The antibody Fv described here covers a largely helical patch on a DUF1330 domain-containing protein from Alphaproteobacteria. Two separate stretches of the target chain form this surface, which presents a neighbouring arginine and phenylalanine amid small residues and several acidic side chains.

Target sequence: MAAYLVATVTITDPAPFAEYARGIAGLAERFGGEAVVKGIVTDFVEGSGDPQERVVVTRFPDMASARGYLDSPEYGAAKAHREGAATATIRLIDAPA

Starting Fv: VH: QVQLQESGPGLVKPSETLSLTCTVSGFSVSKGYWHWVRQAPGKGLEWLGVIWAEGLTEYNTPFTSRLTISVDTSKNQFSLKLSSVTAADTAVYYCAREVILALEHWGQGTLVTVSS VL: EIVLTQSPDFQSVTPKEKVTITCRASQSVLIFLHWYQQKPDQSPKLLIKHASTLQSGIPSRFSGSGSGTDFTLTINSLEAEDAATYYCQQGFYLLLTFGQGTKLEIK

This is the structural model for those sequences.
Amino acid sequence: MAAYLVATVTITDPAPFAEYARGIAGLAERFGGEAVVKGIVTDFVEGSGDPQERVVVTRFPDMASARGYLDSPEYGAAKAHREGAATATIRLIDAPA
Amino acid sequence: QVQLQESGPGLVKPSETLSLTCTVSGFSVSKGYWHWVRQAPGKGLEWLGVIWAEGLTEYNTPFTSRLTISVDTSKNQFSLKLSSVTAADTAVYYCAREVILALEHWGQGTLVTVSS
Amino acid sequence: EIVLTQSPDFQSVTPKEKVTITCRASQSVLIFLHWYQQKPDQSPKLLIKHASTLQSGIPSRFSGSGSGTDFTLTINSLEAEDAATYYCQQGFYLLLTFGQGTKLEIK
């Protein structure tokens, strides 16, 4: 089983968000993470939502690695820059690789 | 297979700069996390620092003023420079590759003696 | 800084015995605790990664357990070639740290 970290993000203040992005550079990879989806929503086919939101899906080798990443001091420090600069929903899924 | 090999002078004079190179084969040095670790004669393992991505580094606290780790992607190498050495810096120096927080691949080690 | 304290520092053992080495971390490192074997004049060799995962090519008599702060390396039915110094290491926190080592000798 692998762990998938699914983030949906709407950026409201690009400069602090760029600080967040710099702070997590290479960090998911250190815990074995691999980005398998990364993009901006181009079409909202059904339901309601923000068609400009970003979607990032990162696959980790297991749930412990994904939680290690999220619990790391480096992630916590970077996350502070995202507060007030974006809205985010982050989910962990346990699924076949 | 990933292989690492340290190279550099085995003898360095006090107050000078210790300079070592780790040559990497079987994996690109531009990816991954690359460490230096040393071991003084009869002592335990001491972590020196790590380099990753395009030159991001972290150094062990006692070495922050003397240590520089750098990468040369064209030669697939990373290097260590330790300035102002003393006899306390005599050790076997190892390079190592981290895989998900564990040091999975190690060089053979090279002894560096600091002596007049 | 995360301090890793191994126990014992030294142990003299008889072949075929079970050997247990412990590593205690000063703070939780989750499962990111690793064990290395080092024979004289050789590089350290990774035995167990992520607390309990046996590295490829390592004999099955080696096993690891624990999470958080308390970890154990076990050698079931010791062989003469297992005489070495053993280190634990954590990488969850930078700065990366090693335990002080445990030397095993054969009686």

All structures and effects are computed, not measured, with each outcome drawn from a comparison of modelled interfaces. HC and LC mark the antibody's heavy and light chains, each numbered sequentially, and residues without a chain label belong to the target. Each round mutates the parent sequence, meaning the best design so far.

Initially, target Arg30 forms a salt bridge with HC Glu98 (CDR-H3), hydrogen-bonds to the backbone of LC Gly91 (CDR-L3), and lies against HC Tyr33 (CDR-H1), HC Leu101 and LC Leu94. Target Phe31 meets HC Ile100, HC Leu101, LC Phe32 (CDR-L1) and LC Phe92.

Round 1 combines HC Y33F + LC Q55E + LC L95P and is predicted to be harmless but no improvement, so the parent sequence stays. HC Phe33 gives up the tyrosine's hydrogen bond to the Gly26 backbone while resting against Glu29 and Arg30, which suggests the hydroxyl is dispensable. Neither LC position steadily engages the target, before or after.

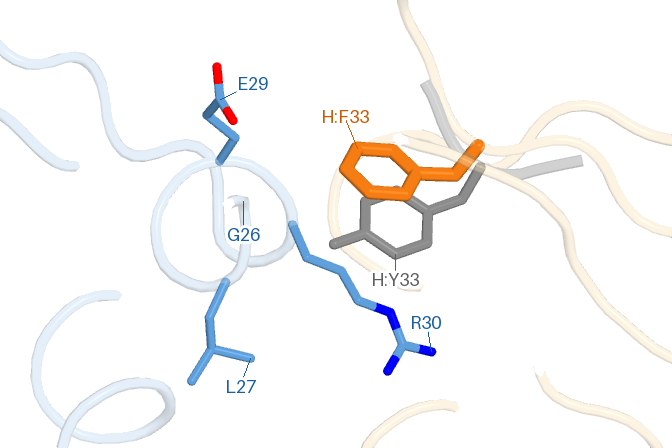
HC Y33F near Gly26, Glu29 and Arg30, with the old side chain gray, the new one orange and target residues blue. In every panel, a dashed line is a polar contact in that particular model; a bond that most other predictions lack is treated as absent in the text.

In round 2, HC Y33E + LC F92N + LC L94Q is predicted to bind far more weakly and is dropped. In the parent sequence, LC Phe92 spans Phe31, Gly68, Asp71 and Ser72, while the other two residues flank Arg30. The variant cannot be placed reliably, perhaps because polar side chains replace so much nonpolar surface.

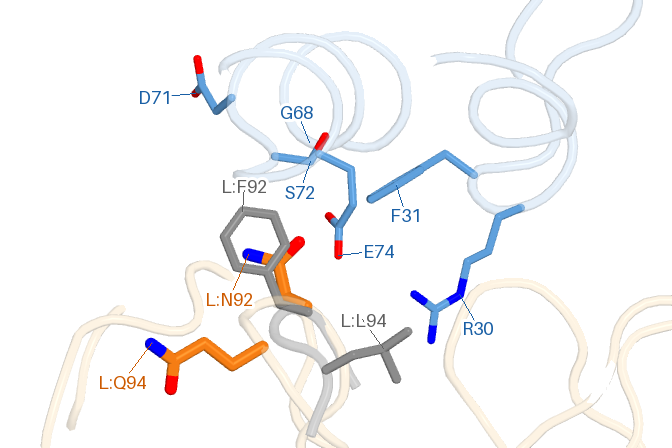
LC F92N + LC L94Q overlaid on the parent pose, near Arg30, Phe31 and Gly68.

With HC I100V + LC I31L + LC L94T in round 3, predicted binding is much weaker. The original residues touch Phe31 and Gly32, Ala64, and Arg30, respectively, and no dependable arrangement emerges without them. Even modest changes of size and branching may loosen the fit, although none is tested alone.

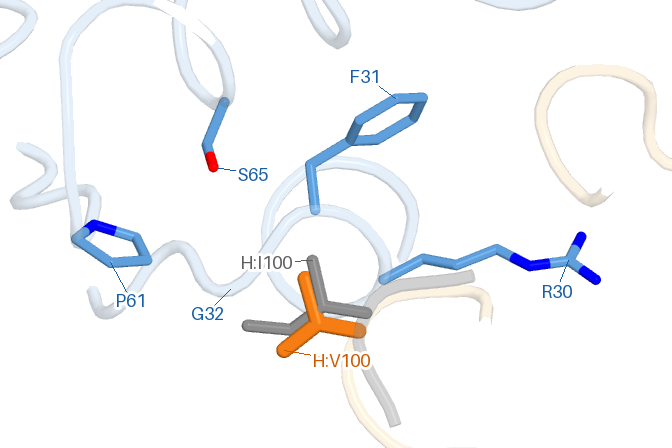
HC I100V beside target Arg30, Phe31 and Gly32.

Round 4 introduces HC Y33Q + HC I100P + LC L94H, which is expected to hurt badly. The ring and leucine flanking Arg30 become more polar, and proline may distort CDR-H3 where isoleucine meets Phe31 and Gly32. The new contacts are too uncertain to describe.

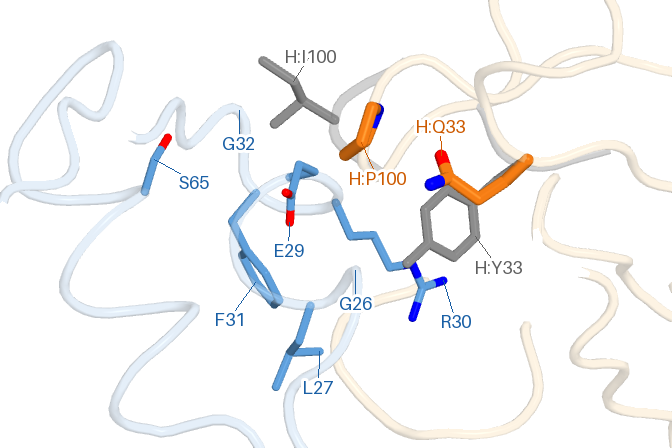
HC I100P + HC Y33Q on the parent pose, near Gly26, Arg30, Phe31 and Gly32.

HC W52F + HC I100Q + HC L101W + LC F92Q, in round 5, is predicted to diminish binding sharply. HC Trp52 in CDR-H2 only grazes Ala25, but the other original residues all surround Phe31. Polar glutamines and a bulky tryptophan plausibly disrupt that cluster, and the model finds no convincing fit.

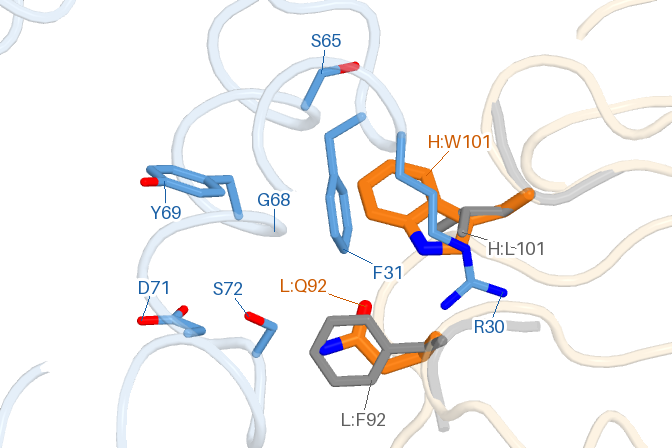
LC F92Q + HC L101W superimposed on the parent pose, around Arg30, Phe31 and Gly68.

Round 6 tests HC Y33H + LC F32L + LC G91Q + LC F92L, and predicted binding is far weaker. The LC rings lying against Phe31 and Gly68 are lost, and a side chain appears where the LC Gly91 backbone approaches Arg30. Thinner packing or crowding could explain why the complex is left unresolved.

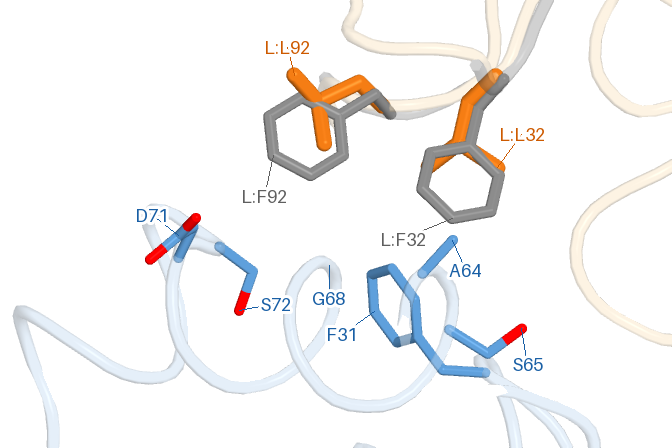
LC F92L + LC F32L on the parent pose, facing Phe31, Gly68 and Asp71.

In round 7, HC Y33N + HC E98D + HC I100L + LC F32Y is predicted to be very harmful. Aspartate keeps the charge but shortens the reach toward Arg30, asparagine removes the adjacent ring, and the other mutations reshape the surroundings of Phe31. With no trustworthy geometry, their shares cannot be separated.

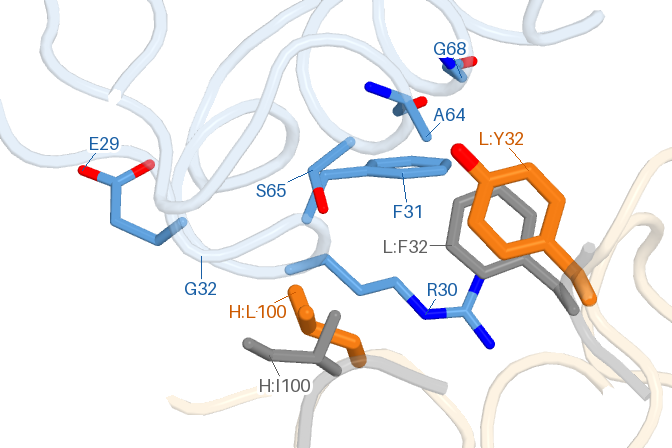
LC F32Y + HC I100L overlaid on the parent pose, near Phe31, Gly32 and Gly68.

The round 8 variant, HC E98Q + LC F92Q, is predicted to bind much more weakly. Neutral glutamine cannot preserve the salt bridge to Arg30, and it is a poor substitute for the ring between Phe31 and the Gly68 helix. Either loss could leave the antibody without a settled position.

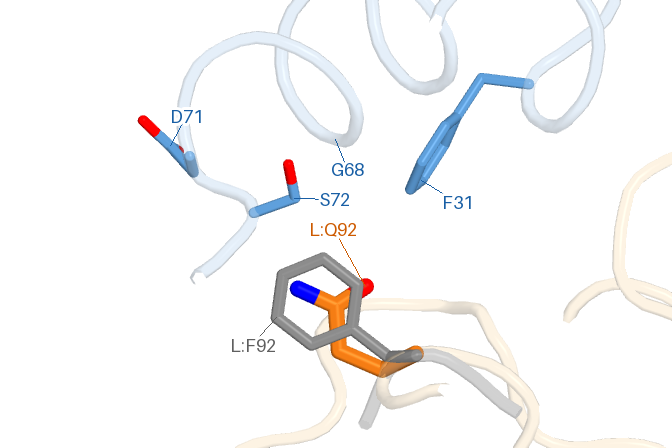
LC F92Q on the parent pose, beside Phe31, Gly68, Asp71 and Ser72.

Round 9 brings HC Y33Q + HC E98Y + HC L101E and is expected to hurt severely. Arg30 loses its original acidic partner and neighbouring ring, while a charge replaces the leucine against Phe31. No clear binding mode results, and the starting Fv remains the parent sequence.

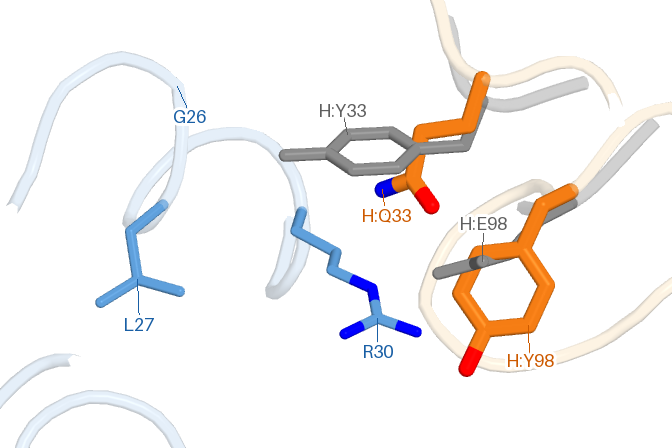
HC Y33Q + HC E98Y superimposed on the parent pose, near Gly26, Leu27 and Arg30.

In round 10, HC Y33F + LC Y93S is predicted to boost binding and becomes the parent sequence. LC Tyr93 leans on Pro73, whereas the smaller serine hydrogen-bonds to Glu74, and LC Leu94 gains packing and a backbone hydrogen bond with that glutamate. HC Phe33 again trades the Gly26 bond for contact with Glu29, and HC Glu98 stops packing against Arg30 but keeps the salt bridge. Given round 1, the serine is the likelier contributor, though it is not isolated.

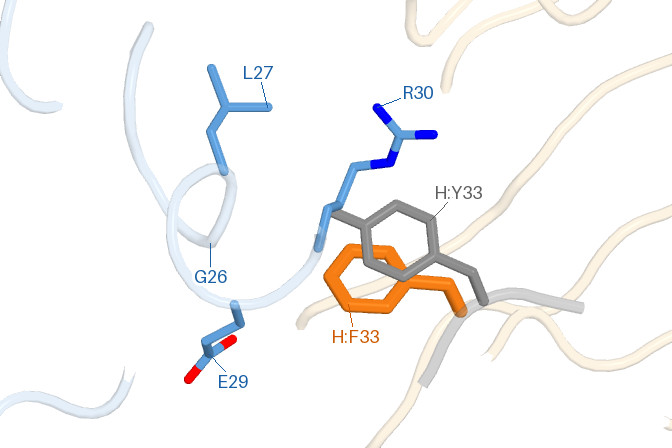
HC Y33F beside target Gly26, Leu27, Glu29 and Arg30.

Round 11 applies HC W52F + HC L101I + LC L30S, and predicted binding is much weaker. HC Trp52 now hydrogen-bonds to the Ala25 backbone, which phenylalanine's ring cannot do. HC Leu101 covers Arg30 and Phe31, and LC Leu30 merely brushes Gly68 and Asp71. The variant's placement is uncertain, leaving the cause open.

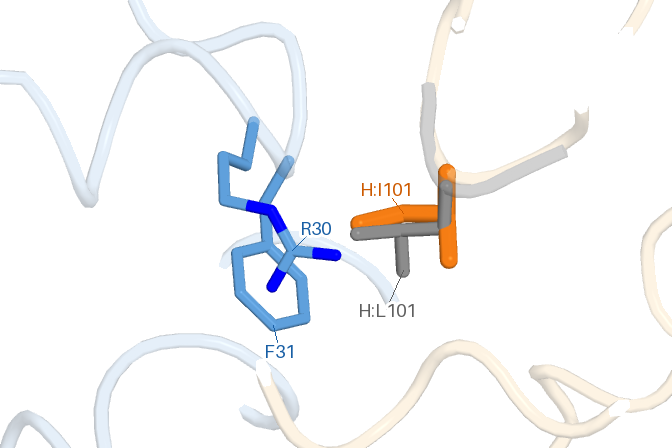
HC L101I on the parent pose, next to Arg30 and Phe31.

LC L30F + LC F92V + LC L94I, in round 12, is predicted to be harmful. LC Phe30 settles against Gly68 and Asp71, and LC Ile94 preserves the leucine's contacts. However, LC Val92 reaches only Phe31, abandoning Gly68, Asp71, Ser72 and Pro73, and LC Phe32 loses Phe31. These losses apparently outweigh the gains, which include LC Ser93 meeting Pro73.

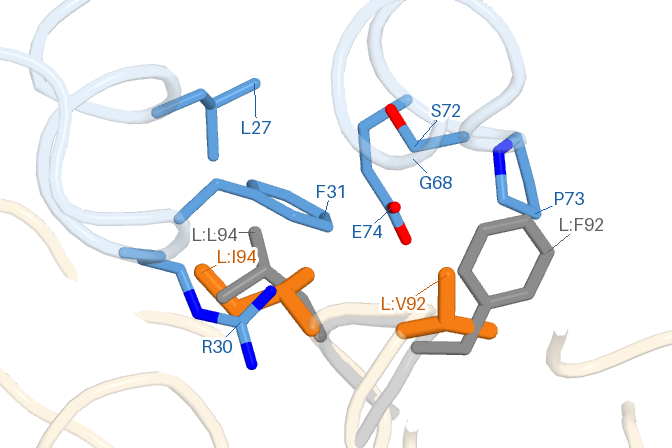
LC F92V + LC L94I among target Arg30, Phe31, Pro73 and Glu74.

Round 13 pairs HC L56I + LC L95E and is predicted to diminish binding greatly. Packing between HC position 56 in CDR-H2 and Ala25 fades to a glancing touch, and the antibody shifts. LC Glu95, like the leucine before it, only skims Glu74, but the like charges may repel.

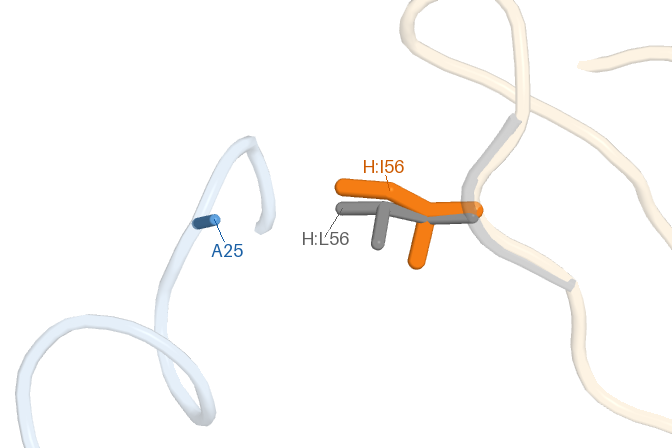
HC L56I next to target Ala25.

For HC F33K + HC E98S in round 14, predicted binding is far weaker. Serine removes the salt bridge, and lysine puts a positive charge where the ring lies against Glu29 and Arg30. The site probably no longer suits arginine, and no reliable complex is modelled.

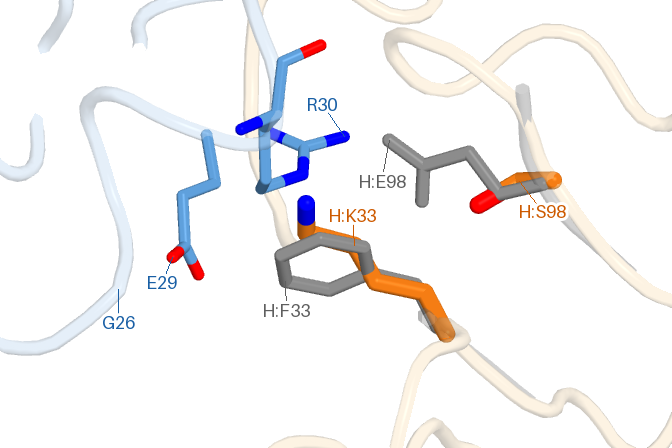
HC F33K + HC E98S overlaid on the parent pose, near Gly26, Glu29 and Arg30.

In round 15, HC W52F + HC L56K + HC L101I is predicted to bind more tightly and is carried forward. HC Phe52 exchanges the Ala25 hydrogen bond for packing against Gly26. Where leucine simply rests on Ala25, HC Lys56 hydrogen-bonds to the backbone of Arg22, Gly23 and Ala25, a natural pairing of an ammonium group with carbonyls. HC Ile101 still covers Arg30 and Phe31 and adds a backbone-to-backbone bond with Arg30. Round 11 shares the other two mutations, so lysine plausibly makes the difference, although that variant also carries LC L30S.

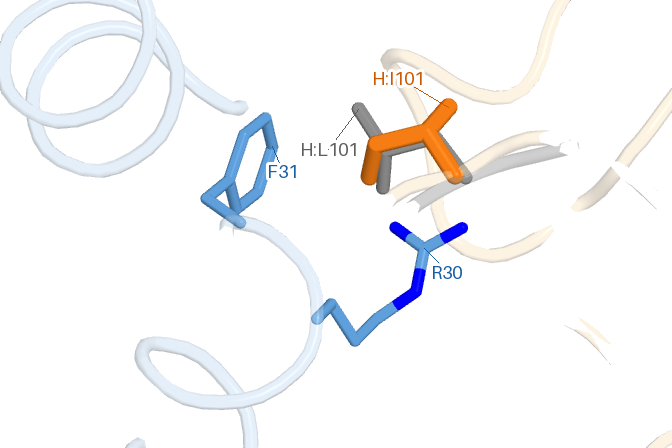
HC L101I beside target Arg30 and Phe31.

Round 16 tries HC I101L + HC A102P + LC L30S + LC L96V, which is predicted to be helpful and becomes the parent sequence. The restored HC Leu101 keeps the isoleucine's interactions, HC position 102 still has no steady contact, LC Ser30 gives up marginal ones, and LC position 96 still just grazes Arg30. The contacts do not explain the gain, though proline may stiffen CDR-H3. Every round 11 mutation has now appeared in an improved design, so context seems to matter.

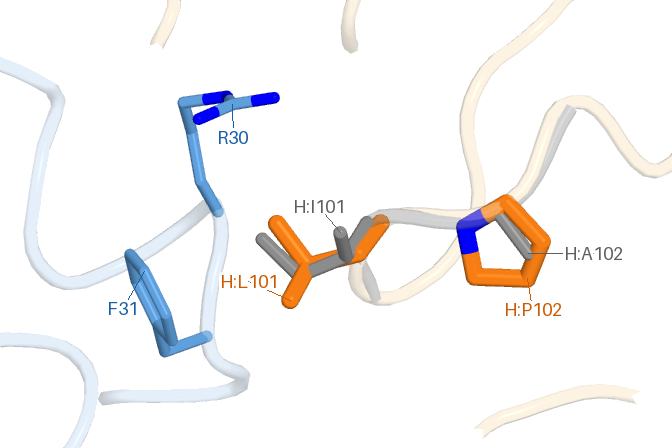
HC I101L + HC A102P near target Arg30 and Phe31.

HC F52W + HC E54K + HC E104L + LC L95P, in round 17, is expected to hurt. Tryptophan only brushes Ala25 and Gly26, whereas phenylalanine sits against Gly26, so the smaller ring may fit better in this background. HC positions 54 and 104 lack steady contacts either way, and LC Pro95 loses a faint touch on Glu74.

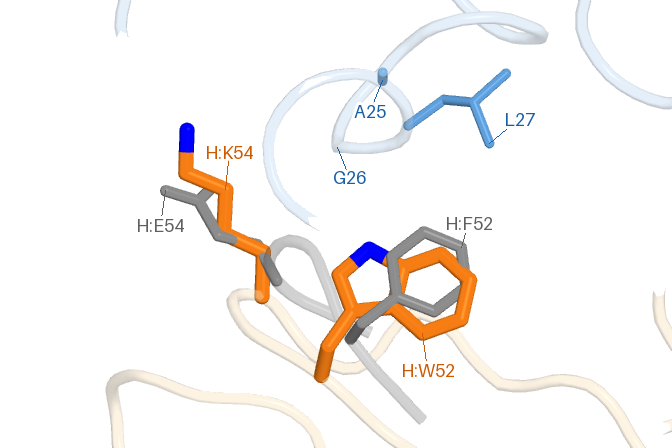
HC F52W + HC E54K with target Ala25, Gly26 and Leu27.

In round 18, HC K56T + LC I31L + LC F92K is predicted to bind far more weakly. Threonine is probably too short to reproduce the hydrogen bonds of HC Lys56, and a charged chain replaces the ring between Phe31 and the Gly68 to Pro73 stretch. LC Ile31 has only a marginal Ala64 contact to lose. The variant has no well-defined placement and is set aside.

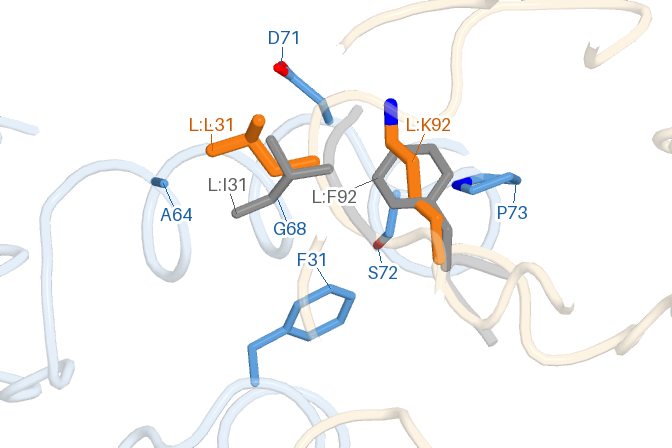
LC F92K + LC I31L near target Phe31, Ala64, Gly68 and Pro73.

The best design overall comes from round 16 and is predicted to bind far more tightly than the starting Fv. It carries HC Y33F + HC W52F + HC L56K + HC A102P + LC L30S + LC Y93S + LC L96V.

Final Fv: VH: QVQLQESGPGLVKPSETLSLTCTVSGFSVSKGFWHWVRQAPGKGLEWLGVIFAEGKTEYNTPFTSRLTISVDTSKNQFSLKLSSVTAADTAVYYCAREVILPLEHWGQGTLVTVSS VL: EIVLTQSPDFQSVTPKEKVTITCRASQSVSIFLHWYQQKPDQSPKLLIKHASTLQSGIPSRFSGSGSGTDFTLTINSLEAEDAATYYCQQGFSLLVTFGQGTKLEIK

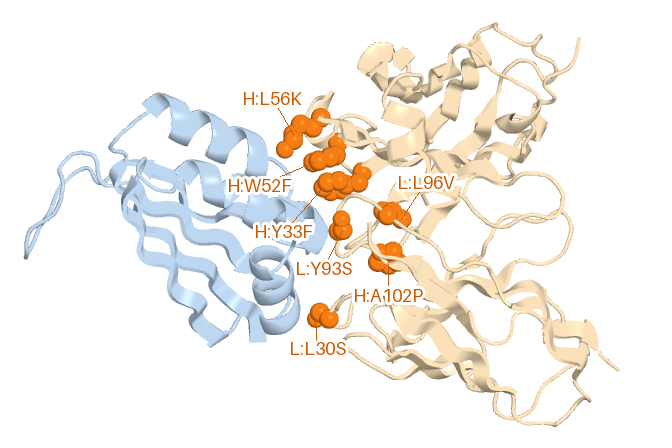
The whole final complex, with the target pale blue, the binder pale orange and side chains that differ from the start as orange spheres.

The predictions favor a binder that encloses target Arg30 and Phe31. For the arginine, that means glutamate at HC 98, a phenylalanine or tyrosine ring at HC 33, glycine at LC 91 and an aliphatic residue such as leucine at LC 94. For the phenylalanine, it means isoleucine at HC 100, leucine or isoleucine at HC 101, and phenylalanines at LC 32 and LC 92 that also cover the Gly68 helix.

At the edges, the predictions favor hydrogen-bond donors: lysine at HC 56 for the backbone between Arg22 and Ala25, accompanied by phenylalanine at HC 52 over Gly26, and a small serine at LC 93 for Glu74. They disfavor removing the salt bridge, putting polar or charged residues in the nonpolar cluster, shrinking LC Phe92 and, more tentatively, placing an acid near Glu74. Because every round changes several residues, these preferences are inferred from combinations and may not hold for single mutations.